# Fitting a nanobody to a strand edge on a DUF3010 protein

An exposed β-strand poses a double chemical problem: a binder must line up with its backbone hydrogen-bonding groups while fitting side chains onto the surrounding surface. On this target, a DUF3010 domain-containing protein from Gammaproteobacteria, that surface mixes hydrophobic, polar and charged groups from the strand, a neighbouring helix and nearby loops.

Target sequence: MKICAVELRSNEAVICLLTKSNGLFDLPECRAQKFIMQDSMDNEQMRNFQQTFKKLLDDYQIDRVVIRTRETRGKFAGSAIGFKLEAAIQLIDGVEVDFITSQEIKQKLKRNPLAIEFRATGLRQFQEAAFMTGYAYLGK

Starting nanobody: QVQLVESGGGLVQAEGSLRLSCLVSGDIGSIYEIGWYRQAPGKQREFVARIINGVLIEYADSVRGRFTISKDNSKKTLYLQMGSLQPEDTAVYYCRLEYGRVYWGQGTQVTVSS

Predicted structure:
Amino acid sequence: MKICAVELRSNEAVICLLTKSNGLFDLPECRAQKFIMQDSMDNEQMRNFQQTFKKLLDDYQIDRVVIRTRETRGKFAGSAIGFKLEAAIQLIDGVEVDFITSQEIKQKLKRNPLAIEFRATGLRQFQEAAFMTGYAYLGK
Amino acid sequence: QVQLVESGGGLVQAEGSLRLSCLVSGDIGSIYEIGWYRQAPGKQREFVARIINGVLIEYADSVRGRFTISKDNSKKTLYLQMGSLQPEDTAVYYCRLEYGRVYWGQGTQVTVSS
Repeated sequence: MKICAVELRSNEAVICLLTKSNGLFDLPECRAQKFIMQDSMDNEQMRNFQQTFKKLLDDYQIDRVVIRTRETRGKFAGSAIGFKLEAAIQLIDGVEVDFITSQEIKQKLKRNPLAIEFRATGLRQFQEAAFMTGYAYLGK
Repeated sequence: QVQLVESGGGLVQAEGSLRLSCLVSGDIGSIYEIGWYRQAPGKQREFVARIINGVLIEYADSVRGRFTISKDNSKKTLYLQMGSLQPEDTAVYYCRLEYGRVYWGQGTQVTVSS
């Protein structure tokens, strides 16, 4: 299974591509690291975000998008722009989107701890949450 | 008519930092590809970082983690923040815009001394 794990924060969708095959994890080579929305009130920019995201999924033959959930209310609620990007991803035709909570991630990482230091992945530090989301999702 | 003017190059010590700027003049829409390329003496021009379709940020593996591309729409300026510079980063850095057709700047020299 090849997934695109997503962490939504501020006006960004940070991504990490992960595969698991025969119990083995791998990080496909990918130059793309995140999406940025500069003006979510511009309909053309929102459509372009969605189309560009879909093209990335098609080019890498992604089976599923996995999104880390965020609170909708309260002091620690996710940004409004982030929820707009989340909705745009959900509405992509022919794409399966799953959600995973921080609690679920924590529980899965407890059962299947990462055997290497995150720095050994070669990913940028801002991708760590997206990576852990995908790793937990693919784990048992 | 669209023109690209790079600035911010210079001489810097290894492990130092520089910020390059690319001023975009002319009328362009919000959907375009813009980025940085570089050419070291005797080598082919190579990709460094780009923003695809105004939304997707990509980096070359050689600069991942050390360089940050960004854009200020109000100033019509693309930036490349370069950190942890090494002598291997010495090159002429070019701004490239694709909007209908491809535009190149004249380049700015970055020299990293040991």

All structures and effects on binding described here were computed, not measured. Numbering is sequential along each chain and follows no antibody scheme.

In the starting model, the nanobody's second binding loop, CDR2, ran along the strand. Binder Val55, Ile57 and Tyr59 made backbone hydrogen bonds to the target between Arg31 and Ile36, while binder Val55 and Leu56 packed where strand meets helix. Each candidate was made from the current lead, initially this design, and compared with it.

1. Ile31→Ser/Glu58→Leu ranked worse. In the lead, binder Ile31 in CDR1 rested on target Asn48, and Glu58 lay against target Arg31 and Ala32. The candidate could not be placed reliably. Losing an acid beside an arginine may have hurt, but neither substitution was tested alone.

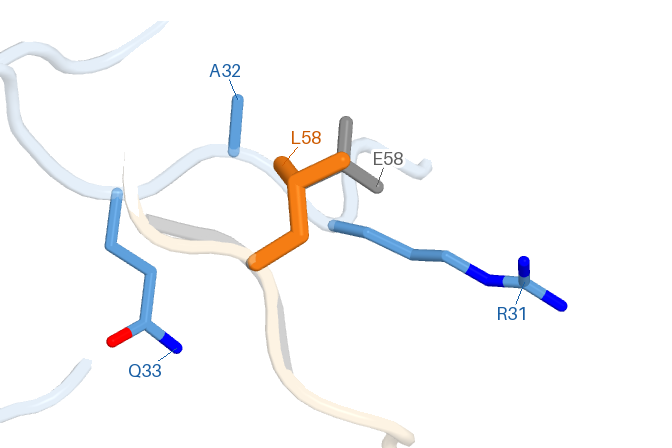
Glu58→Leu overlaid on the lead's pose, with the old side chain gray, the new one orange, and target Arg31, Ala32 and Gln33 blue. These views use one predicted model apiece and draw its polar contacts as dashes; the text follows the consensus of the predictions, so the two can differ.

2. For Asn53→Asp, the predicted effect was negative. This CDR2 asparagine had hydrogen-bonded to Asn48 and Thr52 on the target helix, and no dependable pose emerged without it. Aspartate has nearly the same shape, which points to its charge or the missing amide donor as the problem.

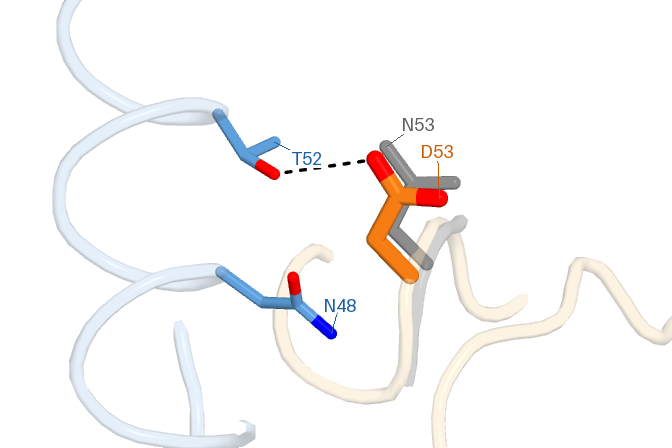
Asn53→Asp beside target Asn48 and Thr52.

3. Val55→Ile/Glu58→Asp was expected to be a much weaker binder. Val55 had nestled against target Phe35, Phe49 and Thr52. An extra carbon might crowd that spot, and the shorter acid might reach target Arg31 less well, but the pose was too uncertain to say.

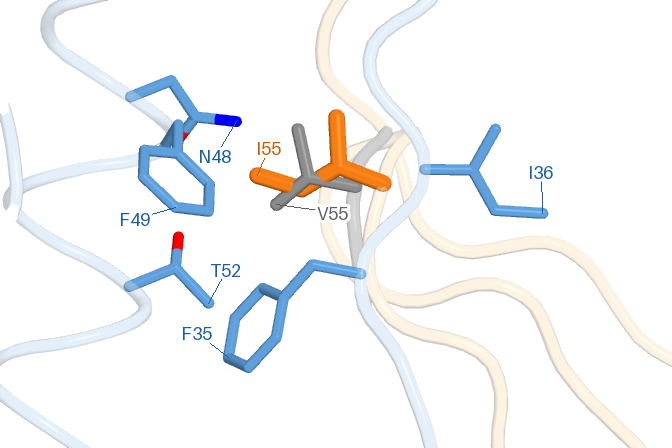
Val55→Ile among target Phe35, Ile36, Phe49 and Thr52.

4. Val55→Leu alone ranked worse, and its placement was uncertain. Leucine preserves hydrophobic character, so the space by target Phe35 and Phe49 probably selects for size and shape too. A poor fit could also strain this position's backbone bond to target Ile36.

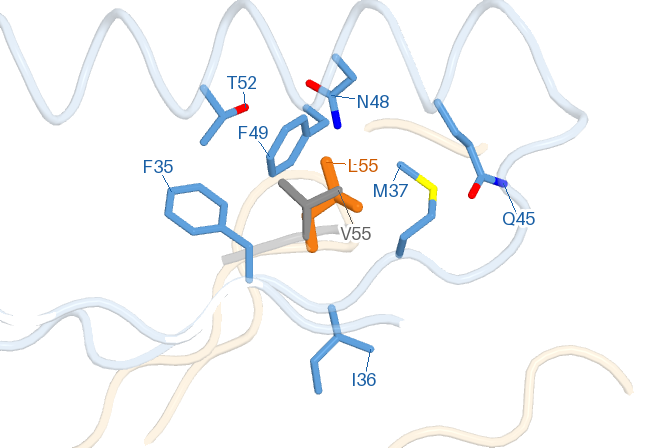
Val55→Leu with target Phe35, Ile36, Phe49 and Thr52 nearby.

5. Arg50→Ile/Leu56→Arg had a strongly negative predicted effect. Binder Arg50 had sat near the like-charged target Arg31, and binder Leu56 against target Ala32, Phe35, Thr52 and Leu56. No convincing complex formed in the model, plausibly because a charge had entered that largely nonpolar patch, although the substitutions were not separated.

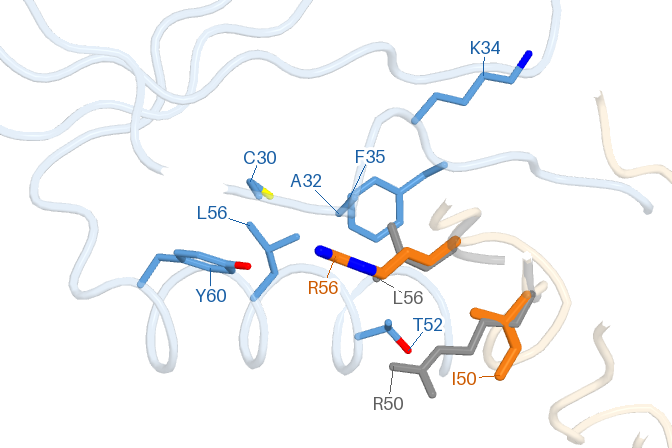
Arg50→Ile/Leu56→Arg overlaid on the lead's pose, near target Ala32, Phe35, Thr52 and Leu56.

6. Leu56→Pro ranked far worse and left the binding mode unresolved. Proline lacks leucine's reach toward target Phe35 and the helix. Its ring also restricts the backbone, which probably disturbed the strand pairing on either side.

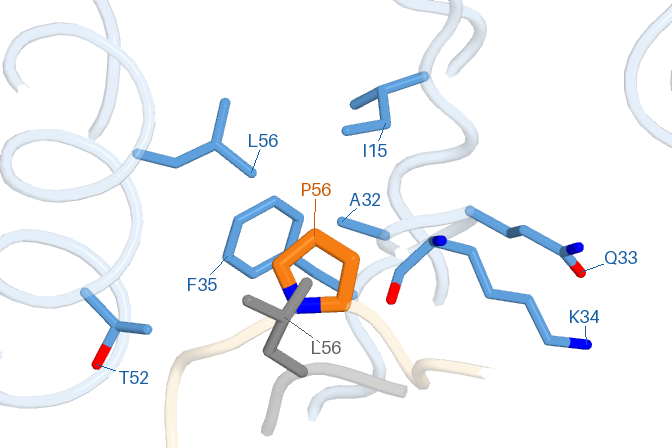
Leu56→Pro superimposed on the lead's pose, by target Ala32, Gln33, Lys34 and Phe35.

7. Leu56→Met/Ile57→Tyr ranked better and became the current lead. Met56 touched the same target residues as leucine had, and Tyr57 kept the backbone bonds to target Gln33 and Lys34 and the packing against Ile36. Binder Asn53 lost its backbone bond to target Asn48. Flexible methionine or the broad ring may have fitted more snugly, but the contacts did not explain the gain.

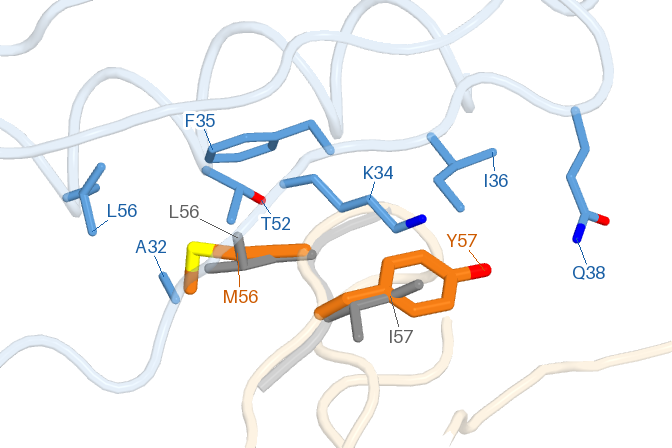
Leu56→Met/Ile57→Tyr against target Ala32, Lys34, Phe35, Ile36 and Thr52.

8. With Tyr57→Arg, the predicted effect was strongly negative. The tyrosine had covered target Ile36, whereas the arginine candidate found no reliable position. A positive charge near target Lys34 was probably a poor exchange for that ring.

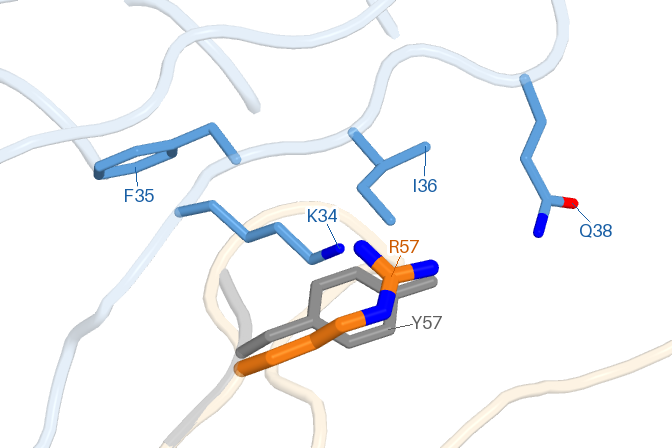
Tyr57→Arg overlaid on the lead's pose, beside target Lys34, Ile36 and Gln38.

9. Val55→Arg ranked far worse. Valine's contacts with target Phe35, Phe49 and Thr52 gave way to an ill-defined complex. A long, charged side chain presumably suited this hydrophobic recess even less than leucine had.

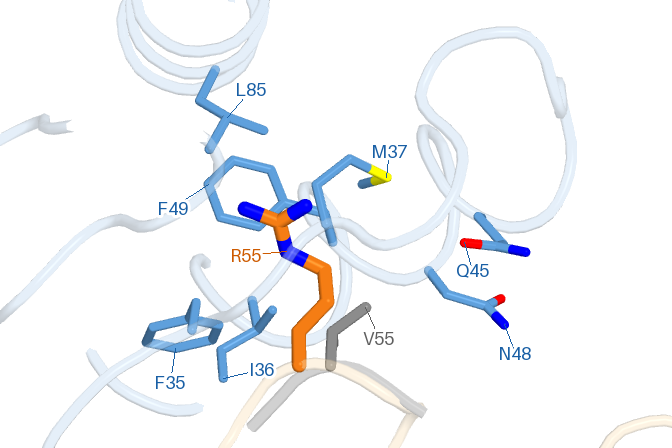
Val55→Arg placed on the lead's pose, among target Phe35, Met37 and Phe49.

10. Arg50→Ser was expected to be a stronger binder and was carried forward. The arginine, at the start of CDR2, had held a positive charge close to target Arg31. Serine made no persistent target contact, so the likely benefit was relief from repulsion.

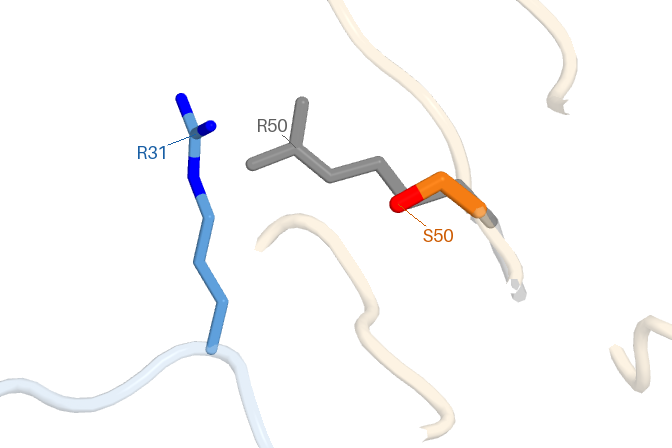
Arg50→Ser opposite target Arg31.

11. Tyr59→Ser left the ranking essentially unchanged and was not kept. The backbone bond to target Arg31 survived, packing against target Gln33 became a hydrogen bond, and binder Glu58 gained a salt bridge to target Arg31. These polar gains may simply have offset the loss of the ring.

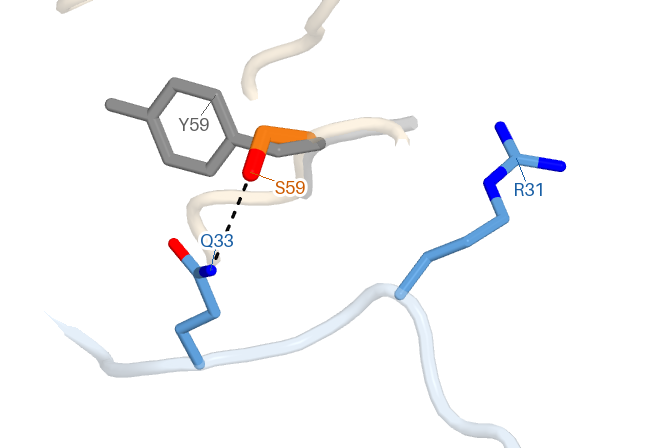
Tyr59→Ser next to target Arg31 and Gln33.

12. Met56→Leu/Tyr57→Ile ranked far worse. Restoring the original pair preserved the local contacts, but binder Ser30 lost its packing against target Glu44 and its backbone bond to Asn48. This supported the Met56/Tyr57 combination and suggested that it subtly affected how the whole nanobody sat.

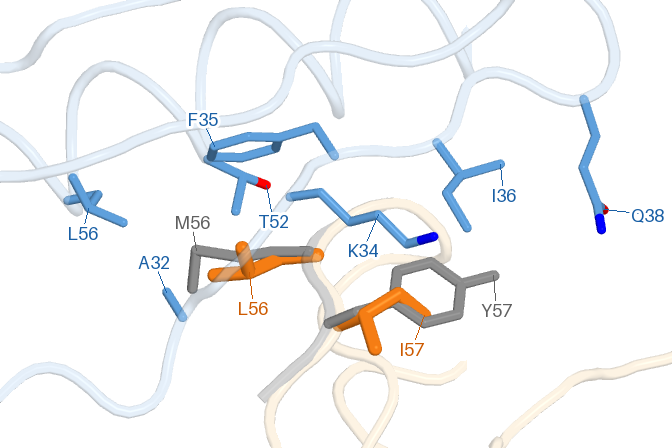
Met56→Leu/Tyr57→Ile with target Ala32, Phe35, Ile36 and Thr52.

13. Ser30→Phe/Met56→Ile was expected to bind much more weakly. Ser30 in CDR1 had hydrogen-bonded to target Glu44 and Asn48, which a phenylalanine side chain cannot do. Isoleucine, branched near the backbone, might also fit methionine's patch badly. With no trustworthy pose, either or both could have been responsible.

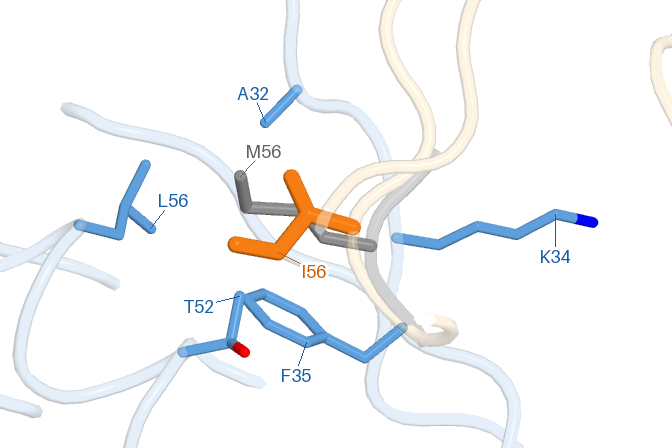
Met56→Ile overlaid on the lead's pose, near target Ala32, Phe35, Thr52 and Leu56.

14. The predicted effect of Ile31→Thr/Tyr57→Ile was negative. Binder position 31 only grazed target Asn48 before and after, and Ile57 retained the strand bonds and the contact with target Ile36. Loss of the tyrosine is a reasonable suspect, though it was not isolated and the contacts showed no cause.

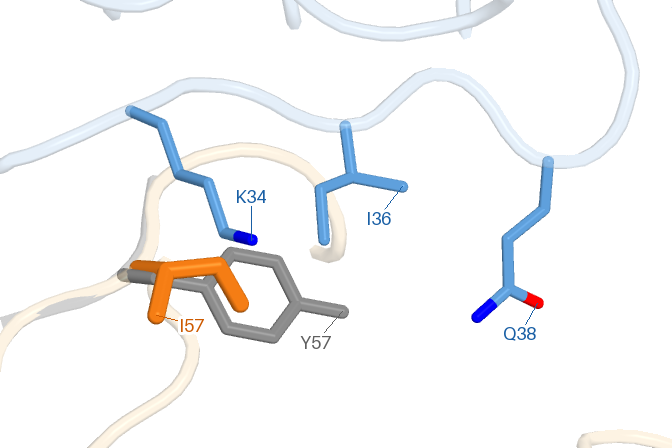
Tyr57→Ile alongside target Lys34, Ile36 and Gln38.

15. Ile28→Val ranked about the same, so the lead stayed. Neither side chain at this CDR1 position engaged the target consistently, which probably made the lost carbon unimportant.

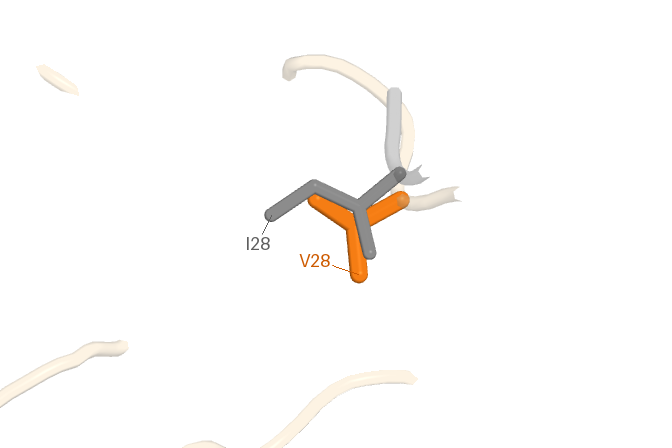
Ile28→Val, with no target residue near enough to draw.

16. Gly54→Ser/Tyr59→Leu had a positive predicted effect and became the current lead. Ser54 brushed target Ile36 as glycine had, and Leu59 kept the backbone bond to target Arg31 and the packing against Gln33. In CDR1, binder Ile31 gained contact with target Glu44, while Ser30 lost its Glu44 contacts and its backbone bond to target Asn48. This reshuffle offered no clear explanation, and neither substitution could be credited alone.

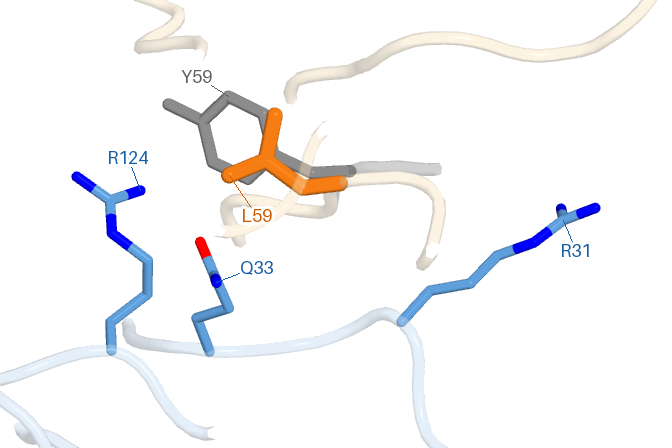
Tyr59→Leu near target Arg31, Gln33 and Arg124.

17. Ser54→Gly/Val55→Thr ranked far worse and could not be positioned with confidence. Threonine matches valine's shape but would present a hydroxyl to target Phe35 and Phe49. That seems the likelier problem, since earlier leads had tolerated Gly54, although the reversion may have contributed.

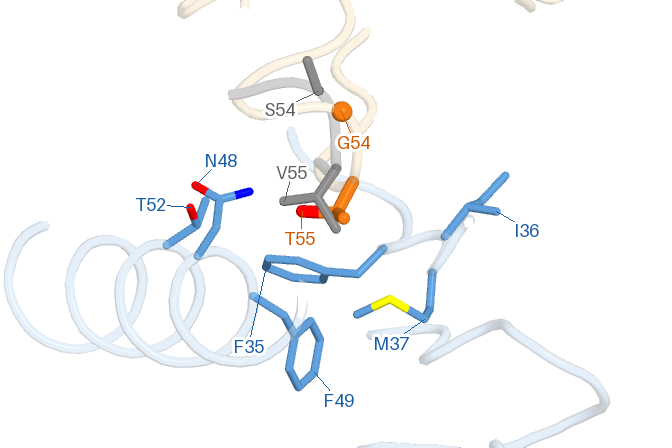
Ser54→Gly/Val55→Thr superimposed on the lead's pose, by target Phe35, Ile36, Phe49 and Thr52.

18. Tyr57→Trp was expected to be a much weaker binder. Tryptophan kept the backbone bonds to target Gln33 and Lys34 and packed against Lys34 as well as Ile36. The contacts did not account for the drop, though the larger ring may have been awkward to accommodate.

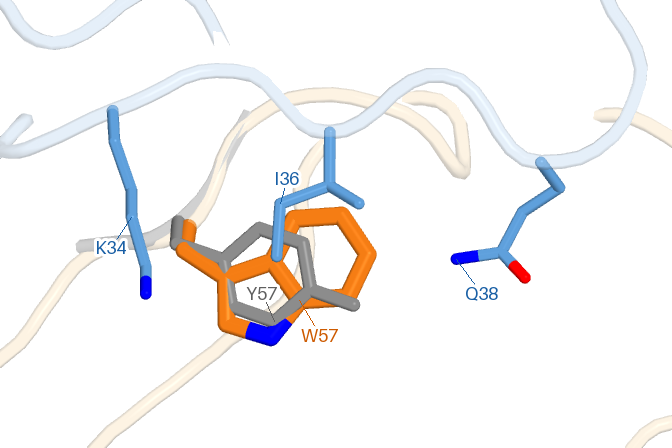
Tyr57→Trp beside target Lys34, Ile36 and Gln38.

The best design overall was candidate 16, carrying Arg50→Ser/Gly54→Ser/Leu56→Met/Ile57→Tyr/Tyr59→Leu. It ranked far better than the start, with a confidently predicted interface.

Final sequence: QVQLVESGGGLVQAEGSLRLSCLVSGDIGSIYEIGWYRQAPGKQREFVASIINSVMYELADSVRGRFTISKDNSKKTLYLQMGSLQPEDTAVYYCRLEYGRVYWGQGTQVTVSS

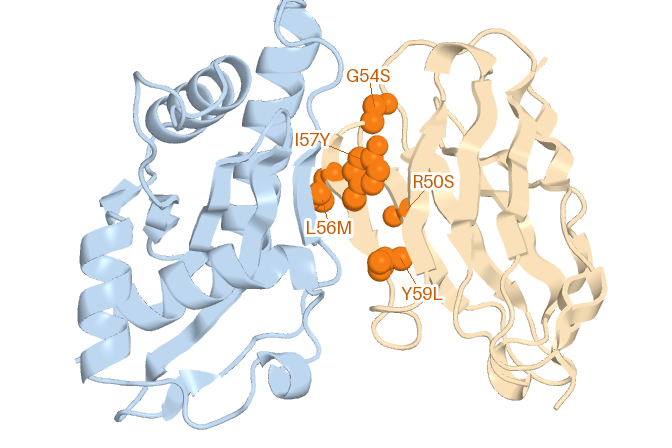
The final complex, with the target pale blue, the binder pale orange and the side chains that differ from the start as orange spheres.

The predictions favour a binder whose CDR2 pairs with the target strand through the backbones of positions 55, 57 and 59, supported by framework contacts with target Arg31 and Arg124. On the binder, they favour compact, nonpolar valine at 55, methionine at 56 together with tyrosine at 57, and neutral asparagine at 53 facing the helix. Position 50 did better small and uncharged. Position 59 was more permissive, with leucine doing best in company with Ser54. Glu58 was retained, although it was never changed alone.

The models argue against positive charge near target Arg31 or Lys34, charge in the hydrophobic patch, an acid at binder position 53, proline in the paired strand, extra bulk or polarity at 55, and tryptophan at 57.